Target, a YjcQ family protein from Bacillota: MAKNDYYTVVYYVLSYLYECLKAGQKPKREILDLSTYPEKISDEYLIYIYKNLTNDKYLDGITFVSLPRLGIDKNLEYFKNYEDAVITPKGIEFLQENSLMRKAYDIVKDFKPW

Starting antibody Fv, heavy and light variable domains: VH: QVQLQESGPGLVKPSETLSLTCTVSGGSVSYLFRDWGWIRQPPGKGLEWIGSIHVFGFTKYNPSLKSRVTISVDTSKNQFSLKMNSMTAADTAVYYCARIDYGRRRRGRRGRASYFDYWGQGTLVTVSS VL: QSALTQPPSVSGAPGQRVAISCTGSSANIGAGNAVHWYQQLPRTAPKLLIYGNNKRPSGVPDRFSGSQSGTSASLVITGLQPEDEADYFCQSWDDSLDADVFGTGTKVTVL

A model of the two together, with the target as the first chain:
């Protein structure tokens, strides 16, 4: 399992949000937008990851934006309000019970968010 | 200040099961970016890693011991525990619990950086008939 | 056969420099796994001395330093003091054994 594998990144994001929730602290945008991630994450992959996390109801609080662009067939897409992100109880259960989370943890623990 | 304290019997009969508990104070076993480990040291000899546990129940065991070792965590008591079956005289040792921390790696670097940053005082376990 | 080999003993007079080697292999130190060092005073638990090859935790004097090159690592104590008389262990992960391994240990004697 690679550092940029979907489940590795999911573990990184959800575990960070869970620690923030327990500490009563707002999450940092530069951690959640993956700009500080050990490997380069493309904007398209970032969007894909957060769309799935939101659709699967593992996190709440962030807003998806999709804007049409003149003369371009693809919309401009991004997420905003990262600092309002919160893990859900379903996300907490996923972290603990999903079989791939053990492998993801083994990778993430070597570059913990803080 | 994180402190760890081992507790359990000091004497175990051959073929019986060792059961030790480590109580953590000044910190939490529920923190997601810490592992908790057991290490042993036969008298006058070196250190042997037994295994580790994460609060989600993710365990890792020394393969030489894996068939007879179980590590568990109890978040309600802020404790983690070691069970080791089929004890023999060769298992006589001081048993330590420890907190495991991880070093940050530069981008693109591989390899593991886990280390034991806080240790309990140790408890001697003698296996004798 | 230990995966990390250290000299059984080293000695020096107060104020001198001693060095402790930790000889590993391509499966541990040579695989890029970091080396950590522990000091064990007589009849006490080990205490973290160096982590991540060369980093000192808060409270460890700067006369202790670590380095790594190839498949080996070294702990250096400068300005040797009587309280440095202890056993010293290196530690790293071994990819082949799928385990954390400790070195064979080195007794430092202050003359």
């Amino acid at each position: 399992m690679a550092k940029n594998d979907y489940y590795t990144v999911v573990y990184y994001v959800l575990s960070y949000l869970y620690e923030c929730l327990k500490a009563g602290q707002k999450p940092k945008r530069e951690i959640l937008d993956l700009s500080t991630y050990p490997e380069k994450i493309s904007d398209e992959y970032l969007i894909y990851i957060y769309k799935n996390l939101t659709n699967d109801k593992y996190l709440d609080g962030i807003t998806f934006v999709s804007l049409p662009r003149l003369g371009i067939d693809k919309n401009l897409e991004y997420f905003k309000n990262y600092e309002d992100a919160v893990i859900t109880p379903k996300g907490i259960e996923f972290l603990q019970e999903n079989s791939l989370m053990r492998k993801a943890y083994d990778i993430v623990k070597d570059f913990k968010p803080w | 200040q994180v402190q760890l304290q081992e507790s359990g019997p000091g004497l175990v009969k051959p073929s019986e099961t060792l059961s030790l508990t480590c109580t953590v104070s000044g910190g939490s076993v529920s923190y997601l970016f810490r592992d908790w480990g057991w290490i042993r040291q036969p008298p006058g000899k070196g250190l042997e890693w037994i295994g580790s546990i994460h609060v989600f129940g993710f365990t890792k065991y020394n393969p030489s011991l894996k068939s007879r070792v179980t590590i568990s965590v109890d978040t309600s008591k802020n404790q983690f525990s070691l069970k080791m079956n089929s004890m023999t005289a060769a298992d006589t040792a001081v048993y330590y619990c420890a907190r495991i921390d991880y070093g940050r790696r530069r981008r693109g670097r591989r390899g593991r950086a886990s280390y034991f940053d806080y240790w309990g005082q140790g408890t001697l376990v003698t296996v004798s008939s | 056969q230990s995966a990390l080999t250290q000299p059984p003993s080293v000695s020096g007079a107060p104020g001198q420099r001693v060095a402790i080697s930790c000889t590993g292999s391509s499966a541990n130190i040579g695989a890029g796994n970091a080396v950590h060092w522990y000091q064990q005073l007589p009849r006490t638990a080990p205490k973290l001395l160096i982590y991540g090859n060369n980093k000192r935790p808060s409270g460890v004097p700067d006369r202790f330093s670590g380095s790594q090159s190839g498949t080996s690592a070294s702990l250096v104590i400068t300005g040797l003091q009587p309280e440095d008389e202890a056993d010293y262990f290196c530690q790293s992960w071994d990819d082949s054994l799928d385990a954390d391994v400790f070195g064979t240990g080195t007794k430092v004697t202050v003359l």

The site was largely helical. One stretch of the target presented Ser15, Tyr18, Glu19 and Lys22, and another ran from Leu95 through Arg102 and Tyr105 to Lys109 and Asp110, with loop residues such as Pro38 and Lys112 alongside. The starting antibody met this surface with its three heavy-chain CDR loops. Residues are numbered sequentially along each chain, not by an antibody scheme. All structures and effects on binding here are computed predictions, presumably reasonable but never measured.

## Heavy Phe58 to Thr

With heavy Phe58 changed to Thr, the parent was predicted to remain by far the better binder. The CDR-H2 ring had rested against target Met101, Arg102 and Tyr105, and the mutant could not be placed reliably. Small, branched Thr probably could not cover that patch.

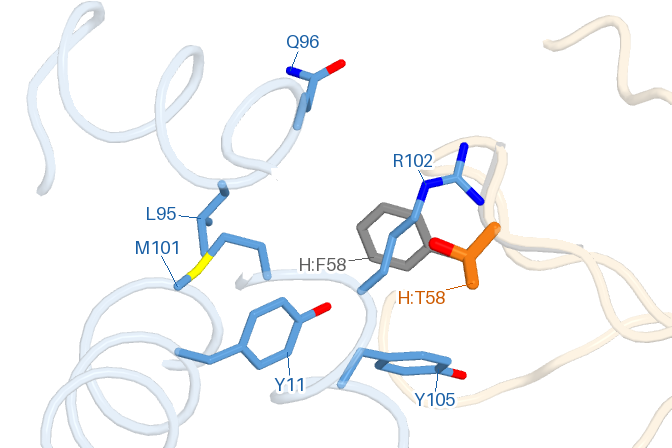
Heavy Phe58 to Thr, overlaid on the parent's pose near target Met101, Arg102 and Tyr105, with the old side chain gray, the new orange and the target blue. Throughout, dashed lines are the polar contacts of just the one model drawn; a bond that most other predictions lack is treated as absent in the text.

## Heavy Arg105 to Tyr

Introduced into CDR-H3, heavy Arg105 to Tyr left predicted affinity about the same. Arg had formed a salt bridge with target Asp110, whereas Tyr lay against target Pro38 and Phe111 and made a backbone hydrogen bond with Lys112. Heavy Arg112 took over the bridge to Asp110, which may explain the even trade. The parent was kept.

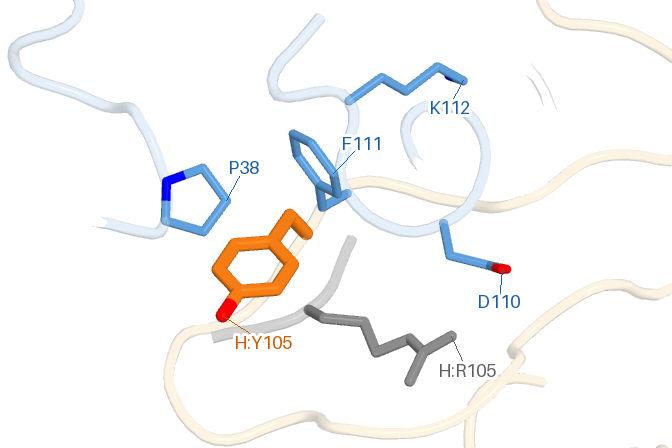
Heavy Arg105 to Tyr, with the parent overlaid on the new pose, near target Pro38, Asp110, Phe111 and Lys112.

## Heavy Arg34 to Gln, light Asn54 to Asp

In the mutant combining heavy Arg34 to Gln with light Asn54 to Asp, the modelled interaction was strengthened. Arg34, in CDR-H1, had sat near the like charge of target Lys112; neutral Gln only grazed target Tyr105. Heavy Ala113 gained a backbone hydrogen bond to target Asp110, while light position 54, in CDR-L2, made no lasting contact either way. Relief of repulsion is plausible, but neither mutation was tested alone. Both were carried forward.

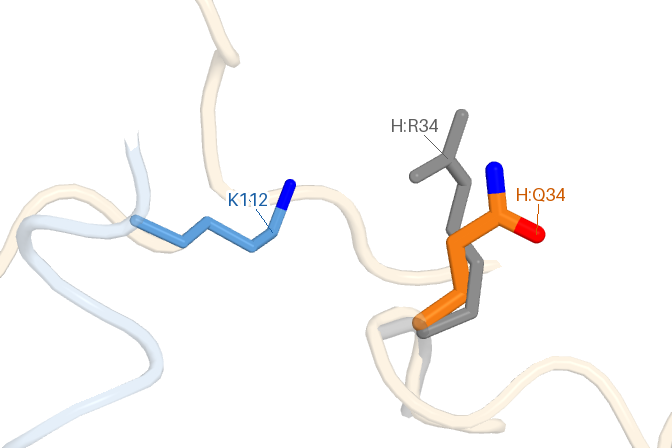
Heavy Arg34 to Gln beside target Lys112.

## Heavy Phe56 to His

Changing heavy Phe56 to His left the parent the better predicted binder. In CDR-H2, Phe had touched target Tyr11, Tyr18, Leu95 and Gln96. His retained only Gln96 of these, adding a backbone hydrogen bond to target Arg102, and CDR-H1 lost its backbone bonds to target Glu19 and Lys22. The smaller, polar ring seemed a poor match for this largely hydrophobic spot.

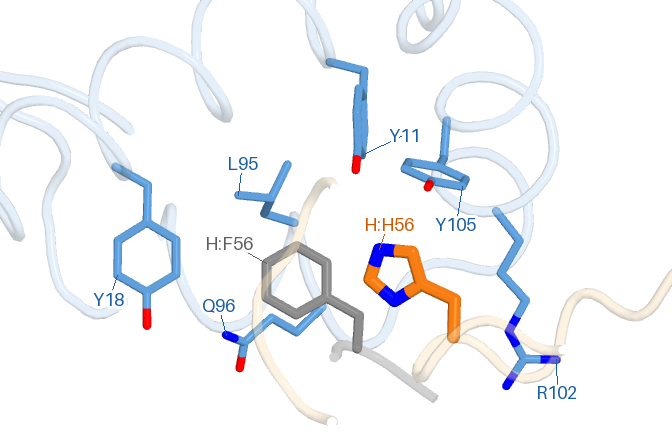
Heavy Phe56 to His among target Tyr11, Tyr18, Leu95 and Gln96.

## Heavy Arg110 to Tyr

Placed in CDR-H3, heavy Arg110 to Tyr improved predicted affinity. Arg had only brushed target Lys3, whereas Tyr settled against it, and heavy Arg105 gained a backbone hydrogen bond with target Lys112. A neutral ring can plausibly lie along a lysine without repelling it. This mutant became the parent.

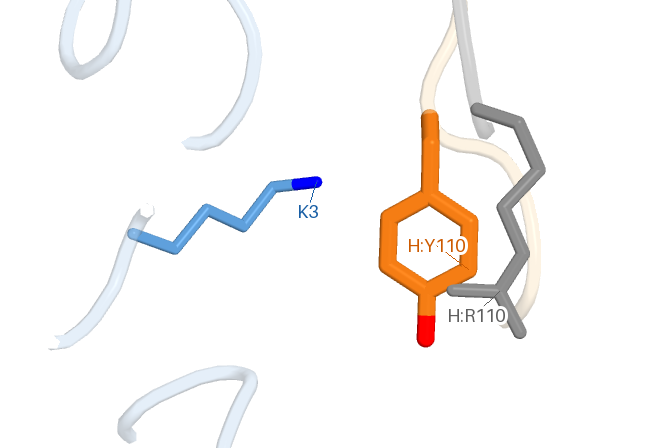
Heavy Arg110 to Tyr beside target Lys3.

## Heavy Phe56 to Ile

In the heavy Phe56 to Ile mutant, the predicted interaction was greatly weakened. Phe had contacted target Tyr18, Leu95 and Gln96; with Ile, no dependable complex emerged. Together with the His result, this suggested that the spot needed a broad, flat, nonpolar ring, and that hydrophobicity alone was insufficient.

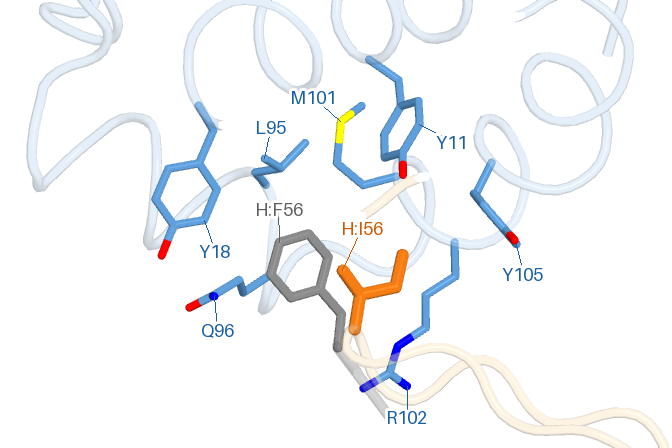
Heavy Phe56 to Ile near target Tyr18, Leu95 and Gln96.

## Heavy Ser30 to Glu

When heavy Ser30 became Glu, the parent was still expected to bind better. Both residues made the same backbone hydrogen bond from CDR-H1 to target Lys22, and the new acid formed no salt bridge with it. Contacts elsewhere were actually gained, so the contacts did not explain the decline.

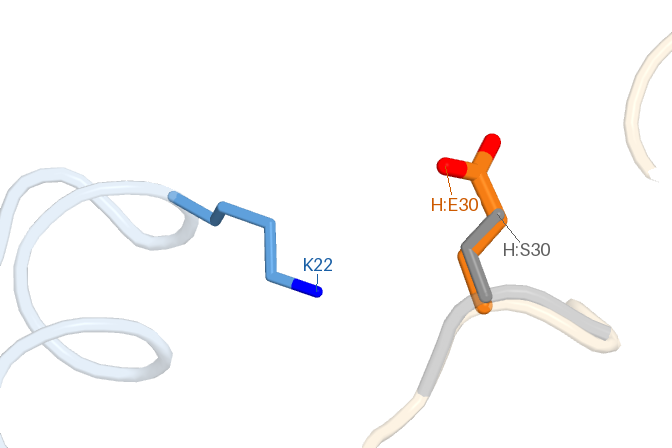
Heavy Ser30 to Glu beside target Lys22.

## Heavy Arg104 to Met, heavy Arg105 to Lys

Introduced together, heavy Arg104 to Met and heavy Arg105 to Lys compromised predicted affinity. Met lost Arg104's contact with target Trp114 and only skimmed Lys112 and Pro113. Lys stayed against target Phe111 but lost Arg105's hydrogen bonds to the backbone of target Thr36 and Lys112. CDR-H3 also shed backbone bonds elsewhere, suggesting a loosened loop, though neither mutation could be singled out.

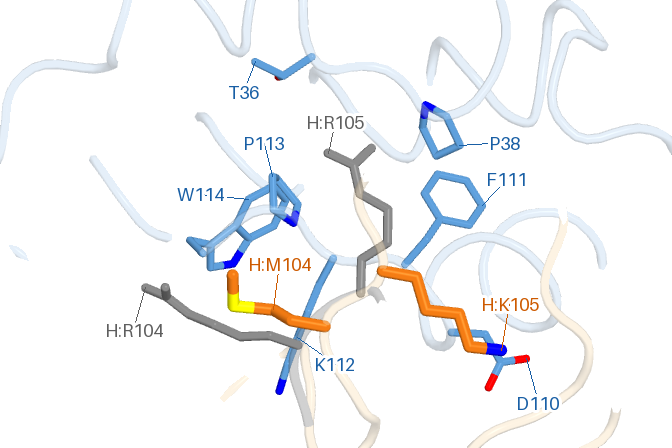
Heavy Arg104 to Met and Arg105 to Lys near target Thr36, Phe111, Lys112 and Trp114.

## Heavy Phe33 to Tyr

In the heavy Phe33 to Tyr mutant, the computed interaction was weakened. This CDR-H1 ring had sat among target Ser15, Glu19, Lys112 and Trp114. Tyr gained hydrogen bonds to Ser15 and Lys112 and exchanged Glu19 for Val108. Those gains did not account for the result; burying a hydroxyl may have cost more than it returned.

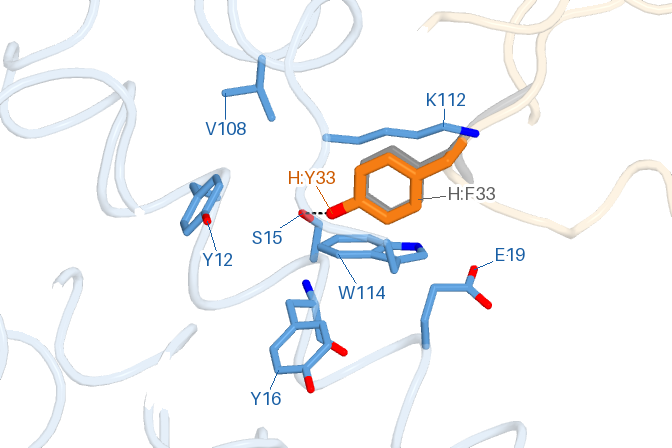
Heavy Phe33 to Tyr among target Ser15, Glu19, Val108, Lys112 and Trp114.

## Heavy Phe58 to Leu, heavy Tyr102 to Arg

With heavy Phe58 changed to Leu and heavy Tyr102 to Arg, the parent was predicted to bind far better, and the mutant had no reliable placement. Leu removed the ring lying on target Met101, Arg102 and Tyr105. Arg put a positive charge where Tyr, in CDR-H3, had leaned on and hydrogen-bonded to target Lys109. Either change could have been responsible.

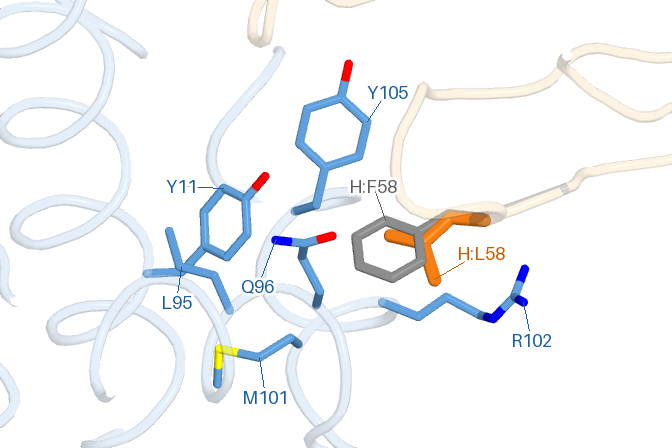
Heavy Phe58 to Leu, overlaid on the parent's pose near target Met101, Arg102 and Tyr105.

## Heavy Ser114 to Gly

Introduced into CDR-H3, heavy Ser114 to Gly raised predicted affinity. Both residues made only marginal contact with target Asp110. Elsewhere, heavy Phe33 reached target Tyr11 and heavy Phe56 left target Tyr18. The contacts offered no clear explanation, although glycine may have let the loop settle more easily. The mutation was carried forward.

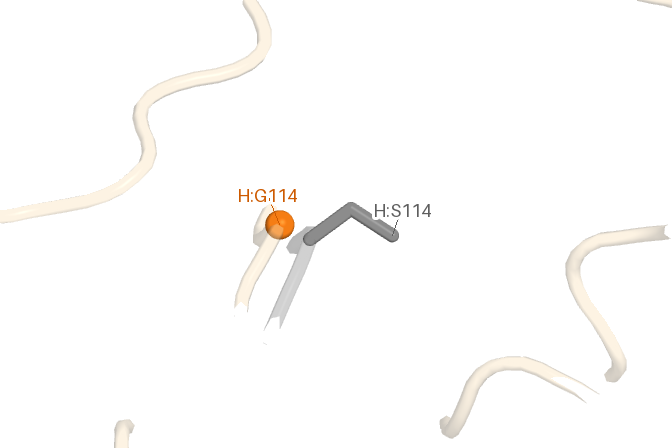
Heavy Ser114 to Gly, with no target residue close enough to be drawn.

## Heavy Phe58 to Tyr

In the heavy Phe58 to Tyr mutant, the modelled interaction was strengthened. The ring stayed against target Arg102 and Tyr105 but left Met101, and heavy Lys60 came near the like charge of target Lys109. No hydrogen bond appeared for the hydroxyl, so the gain was not readily explained. Unlike Thr or Leu, Tyr preserved an aromatic face, which suits arginine and tyrosine neighbors. This became the parent.

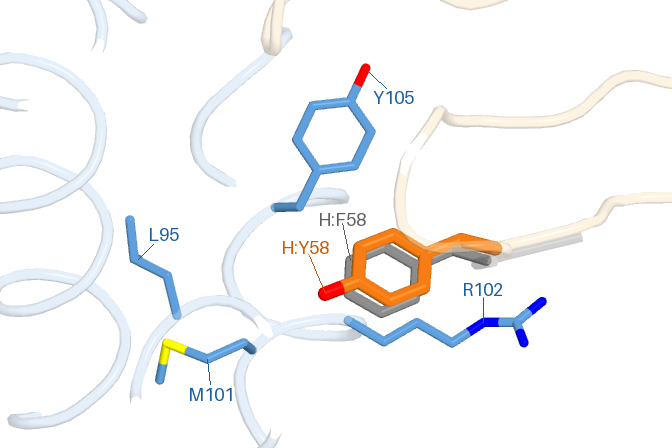
Heavy Phe58 to Tyr near target Met101, Arg102 and Tyr105.

## Heavy Tyr31 to Leu

Replacing heavy Tyr31 with Leu left the parent the stronger binder in the prediction. Tyr had rested on target Glu19, while Leu found no stable partner. Neighboring heavy Leu32 also lost its backbone hydrogen bond to Glu19, suggesting that Tyr helped seat CDR-H1 against the helix.

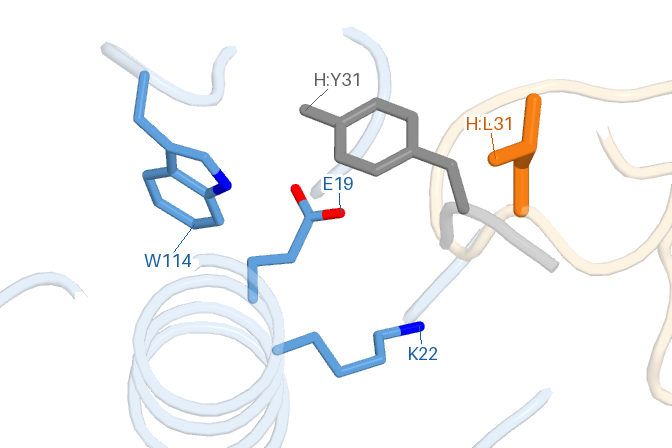
Heavy Tyr31 to Leu near target Glu19, Lys22 and Trp114.

## Heavy Arg104 to Thr

Introduced alone, heavy Arg104 to Thr roughly conserved predicted affinity. Both side chains lay against target Pro113 and Trp114, and the hydrogen bond to the target's backbone simply moved from Pro113 to Trp114. A positive charge therefore appeared unnecessary here. The parent was retained.

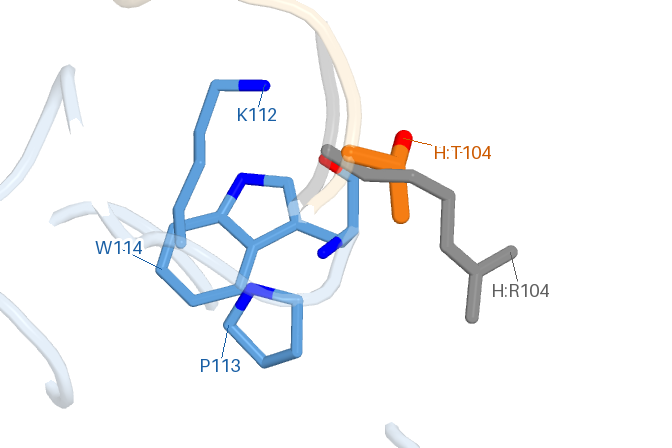
Heavy Arg104 to Thr near target Lys112, Pro113 and Trp114.

## Heavy Tyr31 to Phe

In the heavy Tyr31 to Phe mutant, the predicted interaction was weakened. Like Leu, Phe did not hold the contact with target Glu19. Heavy Leu32 again lost its backbone bond to Glu19, and also its contact with target Tyr18. Since only the hydroxyl had been removed, that group probably mattered beside the acidic residue, although it showed no hydrogen bond in the parent.

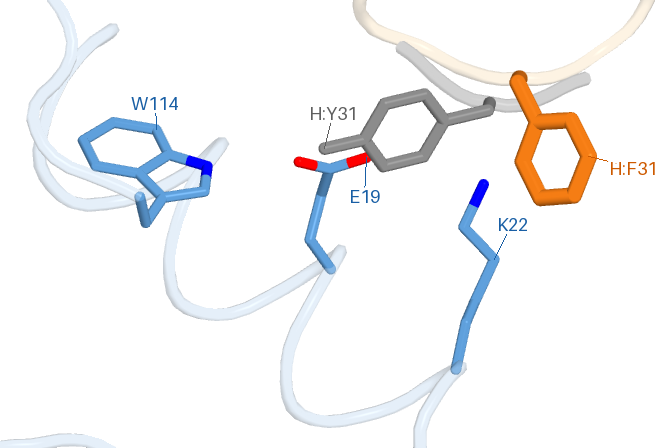
Heavy Tyr31 to Phe near target Glu19, Lys22 and Trp114.

## Heavy Asp35 to Tyr, heavy Tyr58 to Glu

With heavy Asp35 changed to Tyr and heavy Tyr58 to Glu, the parent was predicted to be much the better binder. Asp35, in CDR-H1, had hydrogen-bonded to target Tyr105 and formed a salt bridge with Lys109, while Tyr58 had covered target Arg102 and Tyr105. The mutant gave no trustworthy complex. Both mutations disturbed partners of Tyr105, and their effects could not be separated.

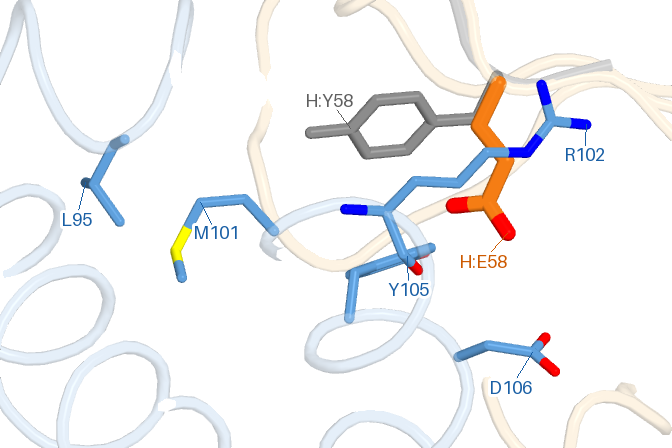
Heavy Tyr58 to Glu, overlaid on the parent's pose near target Arg102, Tyr105 and Asp106.

## The resulting design

The best design combined heavy Arg34 to Gln, Phe58 to Tyr, Arg110 to Tyr and Ser114 to Gly with light Asn54 to Asp. It was predicted to bind far better than the start, with a confidently modelled interface.

Its sequences: VH: QVQLQESGPGLVKPSETLSLTCTVSGGSVSYLFQDWGWIRQPPGKGLEWIGSIHVFGYTKYNPSLKSRVTISVDTSKNQFSLKMNSMTAADTAVYYCARIDYGRRRRGRYGRAGYFDYWGQGTLVTVSS VL: QSALTQPPSVSGAPGQRVAISCTGSSANIGAGNAVHWYQQLPRTAPKLLIYGNDKRPSGVPDRFSGSQSGTSASLVITGLQPEDEADYFCQSWDDSLDADVFGTGTKVTVL

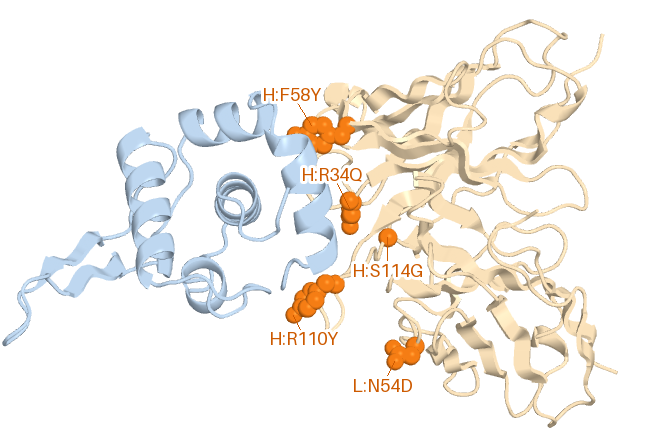
The whole final complex, with the target pale blue, the binder pale orange and side chains that differ from the start as orange spheres.

The predictions favored aromatic rings against the target's helices: Phe at heavy 56 by target Leu95 and Gln96, and Tyr ahead of Phe at heavy 58 by target Arg102 and Tyr105. In CDR-H1 they preferred Tyr at heavy 31 beside target Glu19 and Phe at heavy 33 by target Ser15 and Trp114, so a hydroxyl had to be judged position by position. Heavy Asp35 and Tyr102 held target Lys109, and heavy Arg112 bridged target Asp106 and Asp110, though none was tested alone.

CDR-H3 was more accommodating. Heavy 104 tolerated Thr and heavy 105 tolerated Tyr, each while hydrogen-bonding to the target's backbone. Heavy 114 favored Gly, and heavy 110 favored Tyr, which finally rested on target Pro38. The predictions argued against non-aromatic residues at heavy 56 and 58, His at 56, Glu at 30 and, more tentatively, positive charges facing the target's lysines.